Mutations in a minibinder against HPr

The target was a phosphotransferase system HPr family protein from Alphaproteobacteria.

Target sequence: MSRGDAGQCDAAQSDAAESGAARSDAARSDAARSDAAAVLRRDLRIVNRKGLHARASARFVETVERFEAVATVSKDGMRVDGRSIMGLLMLAASHGSVIEVETRGPEAPALLKALAELVGDMFGEGG

Starting binder sequence: SSEDVKELEELFKIYFFNEEKFDDYPIEELEEHRKRLLKLRERFKKESPPYHKIAEELLDFIEDALRRRRQ

The two are predicted to dock like this:
Amino acid sequence: MSRGDAGQCDAAQSDAAESGAARSDAARSDAARSDAAAVLRRDLRIVNRKGLHARASARFVETVERFEAVATVSKDGMRVDGRSIMGLLMLAASHGSVIEVETRGPEAPALLKALAELVGDMFGEGG
Amino acid sequence: SSEDVKELEELFKIYFFNEEKFDDYPIEELEEHRKRLLKLRERFKKESPPYHKIAEELLDFIEDALRRRRQ
Repeated sequence: MSRGDAGQCDAAQSDAAESGAARSDAARSDAARSDAAAVLRRDLRIVNRKGLHARASARFVETVERFEAVATVSKDGMRVDGRSIMGLLMLAASHGSVIEVETRGPEAPALLKALAELVGDMFGEGG
Repeated sequence: SSEDVKELEELFKIYFFNEEKFDDYPIEELEEHRKRLLKLRERFKKESPPYHKIAEELLDFIEDALRRRRQ
């Protein structure tokens, strides 16, 4: 008479649809110029006493390199690559400074979150 | 100079990207790196204050390690 087919008719297709979406995302990369949809931006305040000094900058770069994404860091009109140790040190971001972090790429949201947590946790230096 | 910056960057990578590696370096190597950094610091003193500061941070790490080793 009636049967309950809700909830089980698509179990085998979930994986295939996910794979198809991933391939579609790759094709959309060549159109990113028109909308810049993958760029995320956030201001981060430097809260550790020594600022973006040698060890903090090394931690920043190590964090960036763990994600499939890139970061650009800006302060006072200077923009540097988030993978550039010497660039980050040249920003001279002291305690209380604000840096603008932009991320882009497949893991841009996760990278931005990790960088915000790193900066907010005083680069692991304690308070 | 760009060669000086490159040398500073290489020394920076040795000491700041692999935790505790400077504690395990042979004392002769720490002394040689210290000598190189002293020269770099003097060269940066007048032409690049940010690189001068980086060199001083690295010297502090190396001199602390040498002080502990000389005990």

All structures and binding outcomes here are computed predictions, with no affinity measurements behind them.

Round 1 changed binder Ile54 to Ala in helix 4, where the isoleucine had rested against target Met86 and Leu89. The mutation was predicted to strengthen binding and became the running best. The alanine only grazed target Ala54 and Leu89, but contacts shifted along binder helix 1: Val5 reached target Met86, Glu9 hydrogen-bonded to the backbone of target Ile85, and Phe12 left target Ile85 and Leu89. Removing a side chain that branches close to the backbone may have let the binder settle differently.

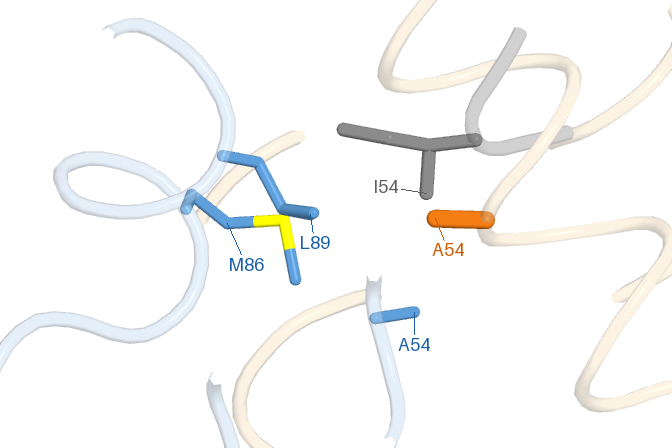
Binder Ile54 to Ala, with the old side chain gray, the new one orange, and target Ala54, Met86 and Leu89 blue. Here and below, any dashes link polar atoms that lie close in one sampled model; a bond that most other predictions lack is treated as absent in the text.

Round 2 combined binder Glu9 to Arg, Phe17 to Leu and Tyr51 to Phe. Glu9 had lain along target Ser84, Ile85 and Met86, Phe17 on target Val61, Glu62, Glu65 and Ile85, and Tyr51 on target Met86 and Met90. The calculation strongly disfavored the set. No reliable binding geometry emerged. Arginine's side chain cannot accept a hydrogen bond as glutamate's does, which is one possible cause.

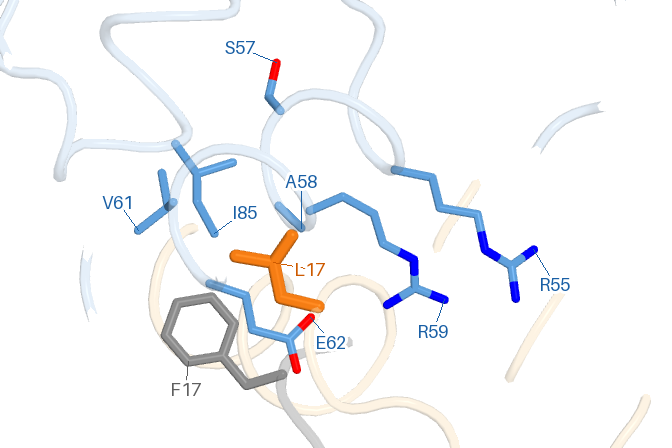
Binder Phe17 to Leu, overlaid on the earlier pose near target Ala58, Val61, Glu62 and Ile85.

Round 3 took binder Phe12 to Trp and Phe17 to Asn, both in helix 1. Phe12 had touched target Ala54 and Met86, and Phe17 the patch around target Val61. Binding was predicted to weaken greatly, and the binder could not be placed with confidence. Tryptophan may have crowded the interface, or polar asparagine may have covered the patch poorly.

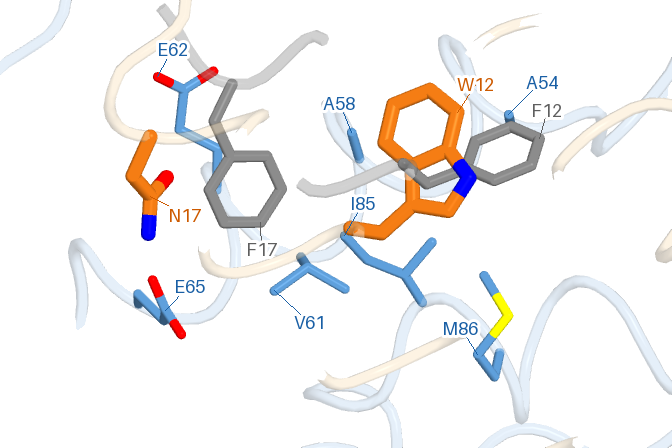
Binder Phe12 to Trp and Phe17 to Asn, with target Ala54, Val61, Ile85 and Met86.

In round 4, binder Val5 went to Tyr, Glu20 to Trp and Ala54 to Met. Val5 had touched target Met86, Glu20 had no stable partner, and the alanine had brushed target Ala54 and Leu89. The trio was heavily disfavored by the calculation, leaving the pose uncertain. Added bulk near target Met86 was a plausible but unisolated cause.

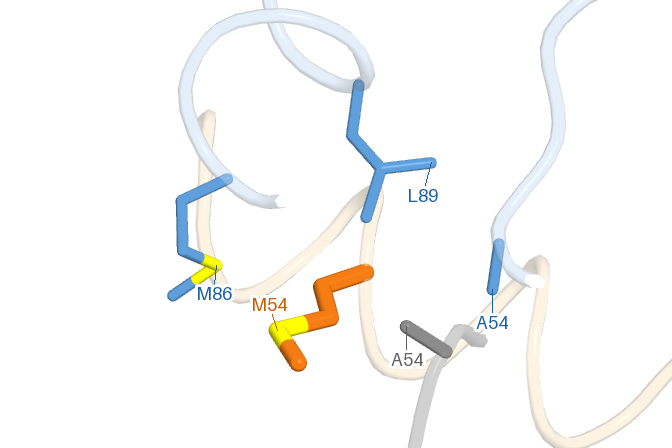
Binder Ala54 to Met beside target Ala54, Met86 and Leu89.

Round 5 changed binder Asn18 to Gly, in the loop after helix 1, where it had just reached target Glu62. This alone was predicted to weaken binding sharply, and no dependable pose remained. So light a contact does not explain the loss; glycine may have loosened the loop next to binder Phe16 and Phe17.

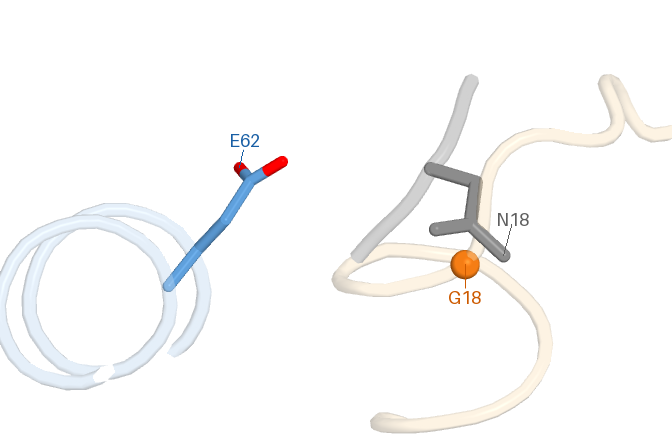
Binder Asn18 to Gly, overlaid on the earlier pose near target Glu62.

Round 6 introduced binder Glu9 to Trp, Phe12 to Met and Pro50 to Ile. Glu9 had bonded to the target Ile85 backbone, Phe12 had met target Ala54 and Met86, and Pro50 had no lasting contact. The calculation disfavored this by a wide margin and gave no clear placement. Losing the hydrogen bond or altering the start of helix 4 could have contributed.

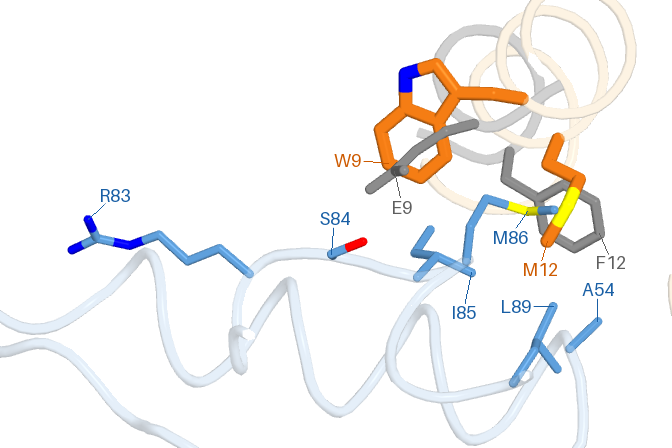
Binder Glu9 to Trp and Phe12 to Met, with target Ala54, Ser84, Ile85 and Met86.

Round 7 paired binder His33 to Tyr in helix 3 with Glu63 to Asp in helix 4. Neither original residue had consistently touched the target. Binding was predicted to weaken, and the pose became unreliable. Contacts offered no explanation, although aspartate generally supports helices less well than glutamate.

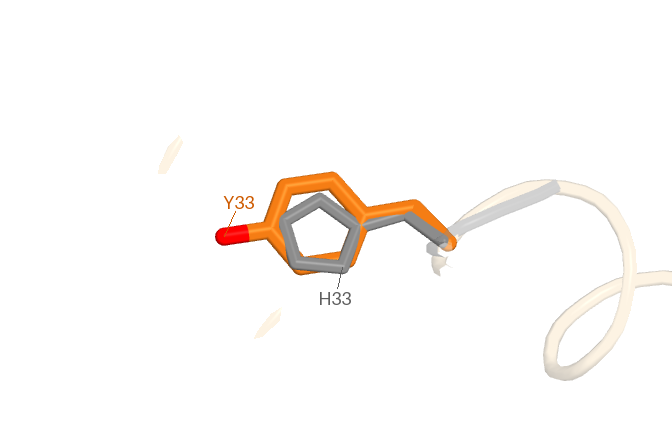
Binder His33 to Tyr, overlaid on the earlier pose, with no target residue near enough to draw.

Round 8 took binder Glu9 to Ile and Glu20 to Gln. Only Glu9 had held steady contacts, with target Ser84 through Met86. The pair was strongly disfavored by the calculation and yielded no trustworthy pose. Isoleucine might pack against that stretch, but its side chain could not replace the hydrogen bond.

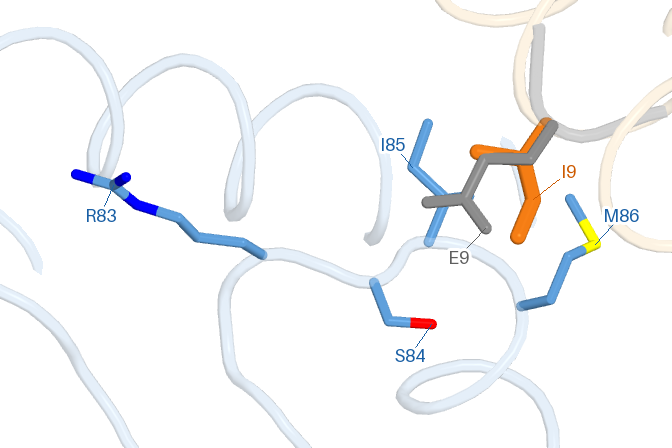
Binder Glu9 to Ile, overlaid on the earlier pose near target Arg83 through Met86.

Round 9 changed binder Tyr51 to Leu in helix 4, where the ring had leaned on target Met86 and Met90. Predicted binding was essentially unchanged, and the running best kept tyrosine. Leucine touched both methionines, and binder Phe17 gained target Ala58. These flexible, nonpolar side chains apparently did not require an aromatic partner.

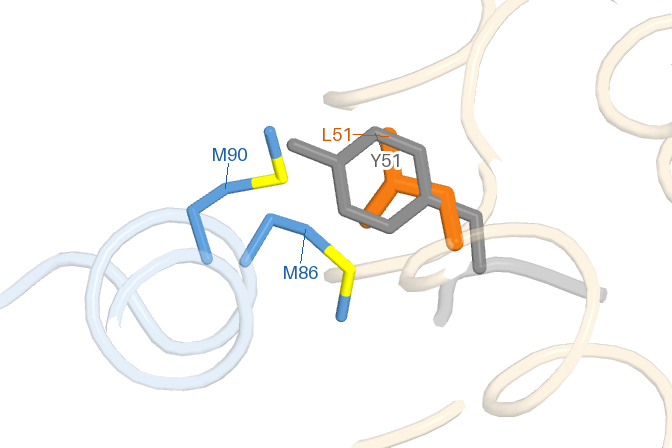
Binder Tyr51 to Leu beside target Met86 and Met90.

Round 10 combined binder Leu8 to Ile, Glu9 to Trp and Glu20 to Gln. Leu8 had touched target Met86, Glu9 target Ser84 through Met86, and Glu20 nothing consistently. A large weakening of binding was predicted, without a credible pose. Loss of Glu9 was again a suspect, though it was not tested alone.

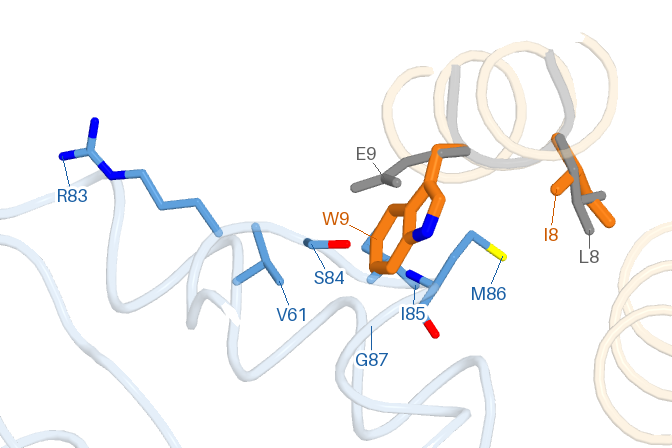
Binder Glu9 to Trp and Leu8 to Ile, overlaid on the earlier pose near target Val61 and Arg83 through Gly87.

In round 11, binder Glu9 went to Phe and Tyr51 to Arg. Both had touched target Met86, with Glu9 also on target Ser84 and Ile85 and Tyr51 on target Met90. The calculation heavily disfavored the variant and left its placement unresolved. A lost hydrogen bond or a new charge beside the methionines could have been responsible.

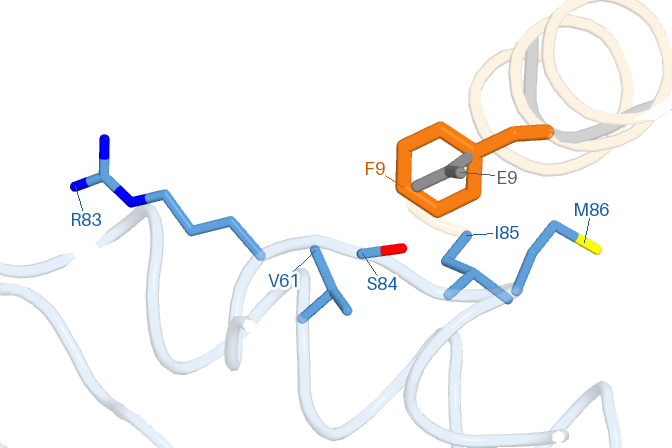
Binder Glu9 to Phe, overlaid on the earlier pose near target Val61, Ser84, Ile85 and Met86.

Round 12 introduced binder Leu8 to Tyr, Glu9 to Tyr and Tyr51 to Phe, all at positions that had contacted target Met86. These mutations were predicted to weaken binding. The geometry was uncertain, so crowding by the added rings remained a conjecture.

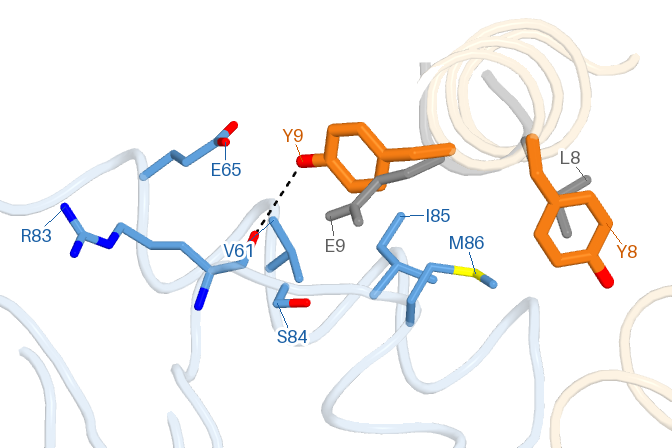
Binder Glu9 to Tyr and Leu8 to Tyr, with target Val61, Glu65, Ile85 and Met86.

Round 13 changed binder Glu32 to Gly in helix 3, at a position without stable target contact. The calculation showed no real preference, and the mutation was not kept. Glycine also had no partner, although binder Phe12 regained target Ile85. The position probably mattered little to the interface.

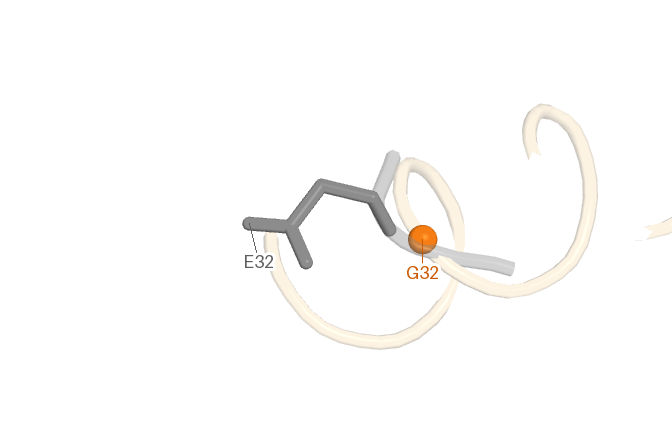
Binder Glu32 to Gly, with no target residue near enough to draw.

Round 14 took binder Ala54 to Tyr, replacing a side chain that had skimmed target Ala54 and Leu89. Predicted binding stayed about level, so alanine remained. Tyrosine lay against target Leu89 and hydrogen-bonded to its backbone, while binder Glu57 lost its hydrogen bond to target His53. Gain and loss may have cancelled. Tolerance of this large ring suggested that isoleucine's drawback had been shape more than size.

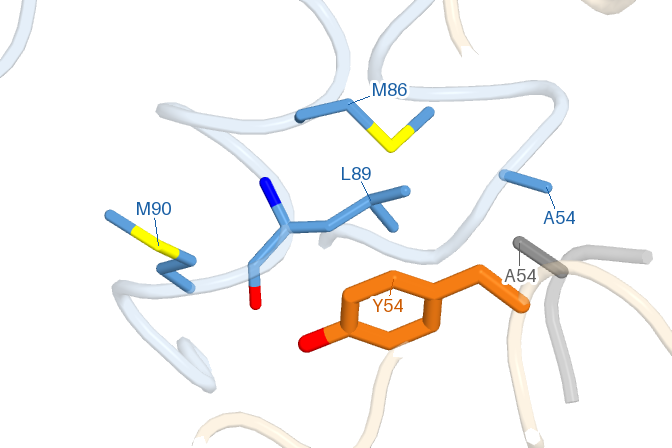
Binder Ala54 to Tyr beside target Ala54, Met86, Leu89 and Met90.

Round 15 combined binder Phe12 to Ile, His52 to Tyr and Arg69 to Lys. Phe12 had touched target Ala54 and Met86; the other two, in helix 4, had no regular partners. The calculation strongly favored the set, and all three entered the running best. Ile12 met target Ala54 and Ile85, while Tyr52 and Lys69 stayed unengaged. Binder Lys13, Phe16 and Phe17 gained target Ile85, Ala54 and Ala58, respectively, though the Glu9 hydrogen bond and some other ring contacts lapsed. A smaller residue 12 may have seated helix 1 better, but its share was not isolated.

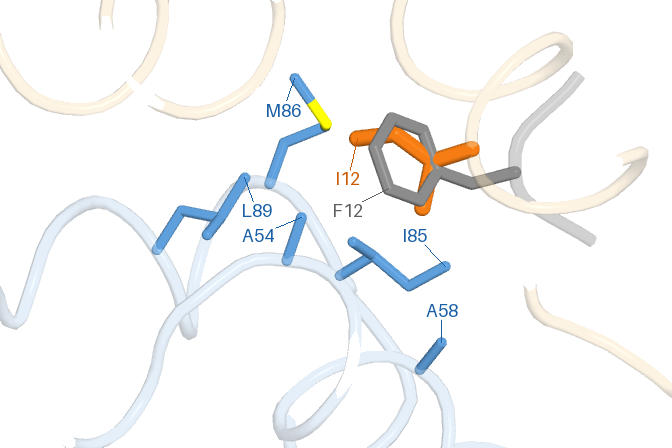
Binder Phe12 to Ile among target Ala54, Ala58, Ile85, Met86 and Leu89.

Round 16 changed binder Phe16 to Ser in helix 1, where the ring had covered target Ala54 and Arg55. Binding was predicted to weaken greatly. Serine retained only target Arg55, and binder Phe17 lost target Ile85. A small polar side chain probably could not cover the nonpolar surface around the target alanine.

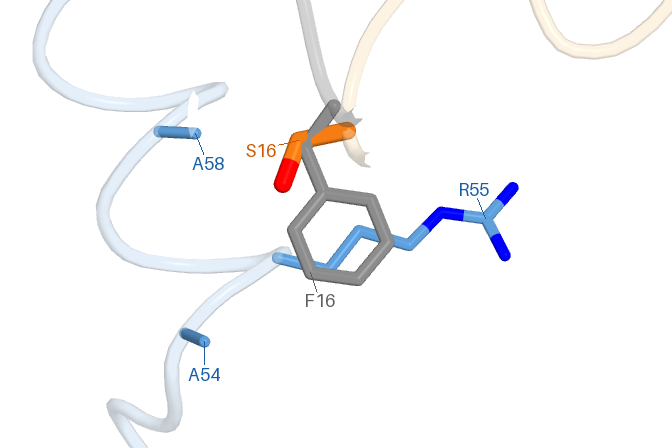
Binder Phe16 to Ser beside target Ala54, Arg55 and Ala58.

Round 17 paired binder Ile12 to Ala with Asp23 to Ile. Ile12 had touched target Ala54 and Ile85, while Asp23, in helix 2, had no persistent contact. The pair was favored by the calculation and carried forward. Ala12 kept target Ile85, and Ile23 found no partner. Binder Glu9 recovered its hydrogen bond, Phe16 regained target Ala58, and Phe17 traded target Ile85 for Glu65, while binder Glu19 lost its salt bridge to target Arg59. Further trimming at position 12 may have helped its neighbors fit, although a contribution from Ile23 could not be excluded.

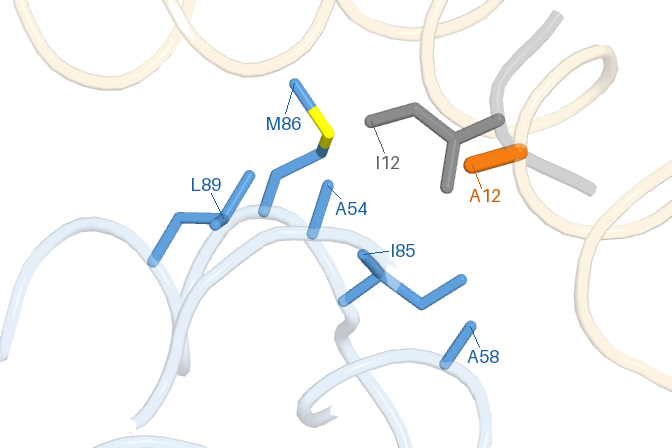
Binder Ile12 to Ala among target Ala54, Ala58, Ile85, Met86 and Leu89.

In round 18, binder Phe16 went to Trp and Phe17 to Ile. Phe16 had covered target Ala54, Arg55 and Ala58, and Phe17 target Ala58, Val61, Glu62 and Glu65. The calculation disfavored the pair. Trp16 kept the same partners, but Ile17 reached only target Val61 and Glu62. Binder Glu9 and Lys13 gained hydrogen bonds to the target backbone, while binder Tyr51 lost its own. Isoleucine's shorter reach across the target helix was one plausible cause.

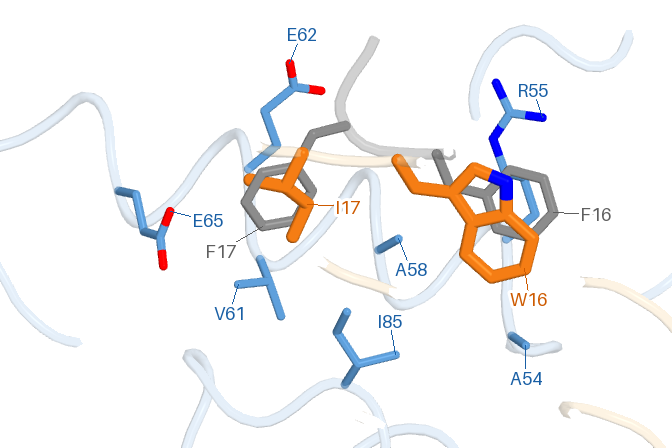
Binder Phe16 to Trp and Phe17 to Ile, with target Ala54, Arg55, Ala58, Val61, Glu62 and Glu65.

Round 19 introduced binder Glu19 to Gln, Pro50 to Met and Tyr51 to Met. Glu19, in a loop, had formed a salt bridge with target Arg55. Pro50 and Tyr51 had covered target Leu89 and Met90, with Tyr51 also touching target Met86 and bonding to its backbone. Binding was predicted to weaken sharply. Neutral Gln19 touched target Arg55 without the salt bridge, Met50 kept only target Leu89, and Met51 only its packing against target Met86. Both polar and nonpolar losses probably mattered.

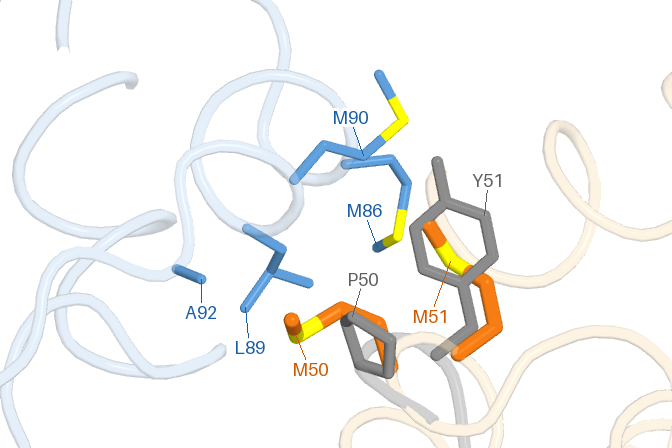
Binder Pro50 to Met and Tyr51 to Met, with target Met86, Leu89, Met90 and Ala92.

The best design overall came from round 17 and was strongly favored by the calculation over the start. It carried Phe12 to Ala, Asp23 to Ile, His52 to Tyr, Ile54 to Ala and Arg69 to Lys.

Final binder sequence: SSEDVKELEELAKIYFFNEEKFIDYPIEELEEHRKRLLKLRERFKKESPPYYKAAEELLDFIEDALRRKRQ

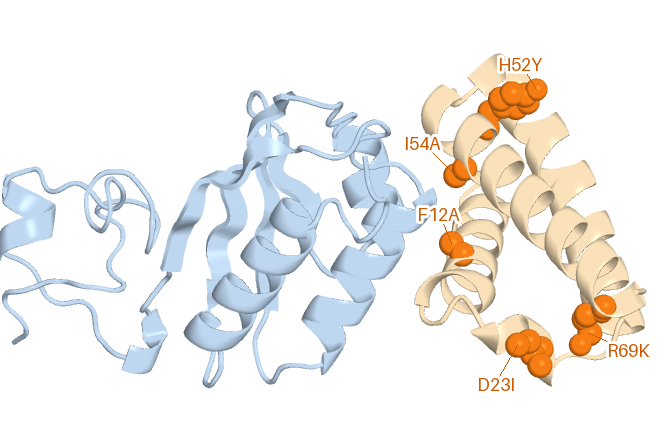
The final complex, with the target pale blue, the binder pale orange and side chains that differ from the start as orange spheres.

The predictions favored a binder that covered two neighboring target surfaces. Along the target helix from Ala54 to Glu65, they favored broad nonpolar rings at binder positions 16 and 17. Around target Ile85, Met86, Leu89 and Met90, nonpolar contact came from binder Val5, Leu8, Ala12, Pro50 and Tyr51, with leucine tolerated at 51 when tried. A small residue at binder position 12 was favored, though only in combinations, and alanine or tyrosine at 54 was preferable to isoleucine. The modelled polar anchors were binder glutamates: Glu9 to the target Ile85 backbone, Glu19 to target Arg55, and Glu57 to target His53 and the adjoining backbone.

The predictions argued against serine at binder position 16 and glycine at 18. Every combination that replaced binder Glu9, Phe17 or Pro50 was also disfavored, which supported keeping them, although none was changed alone.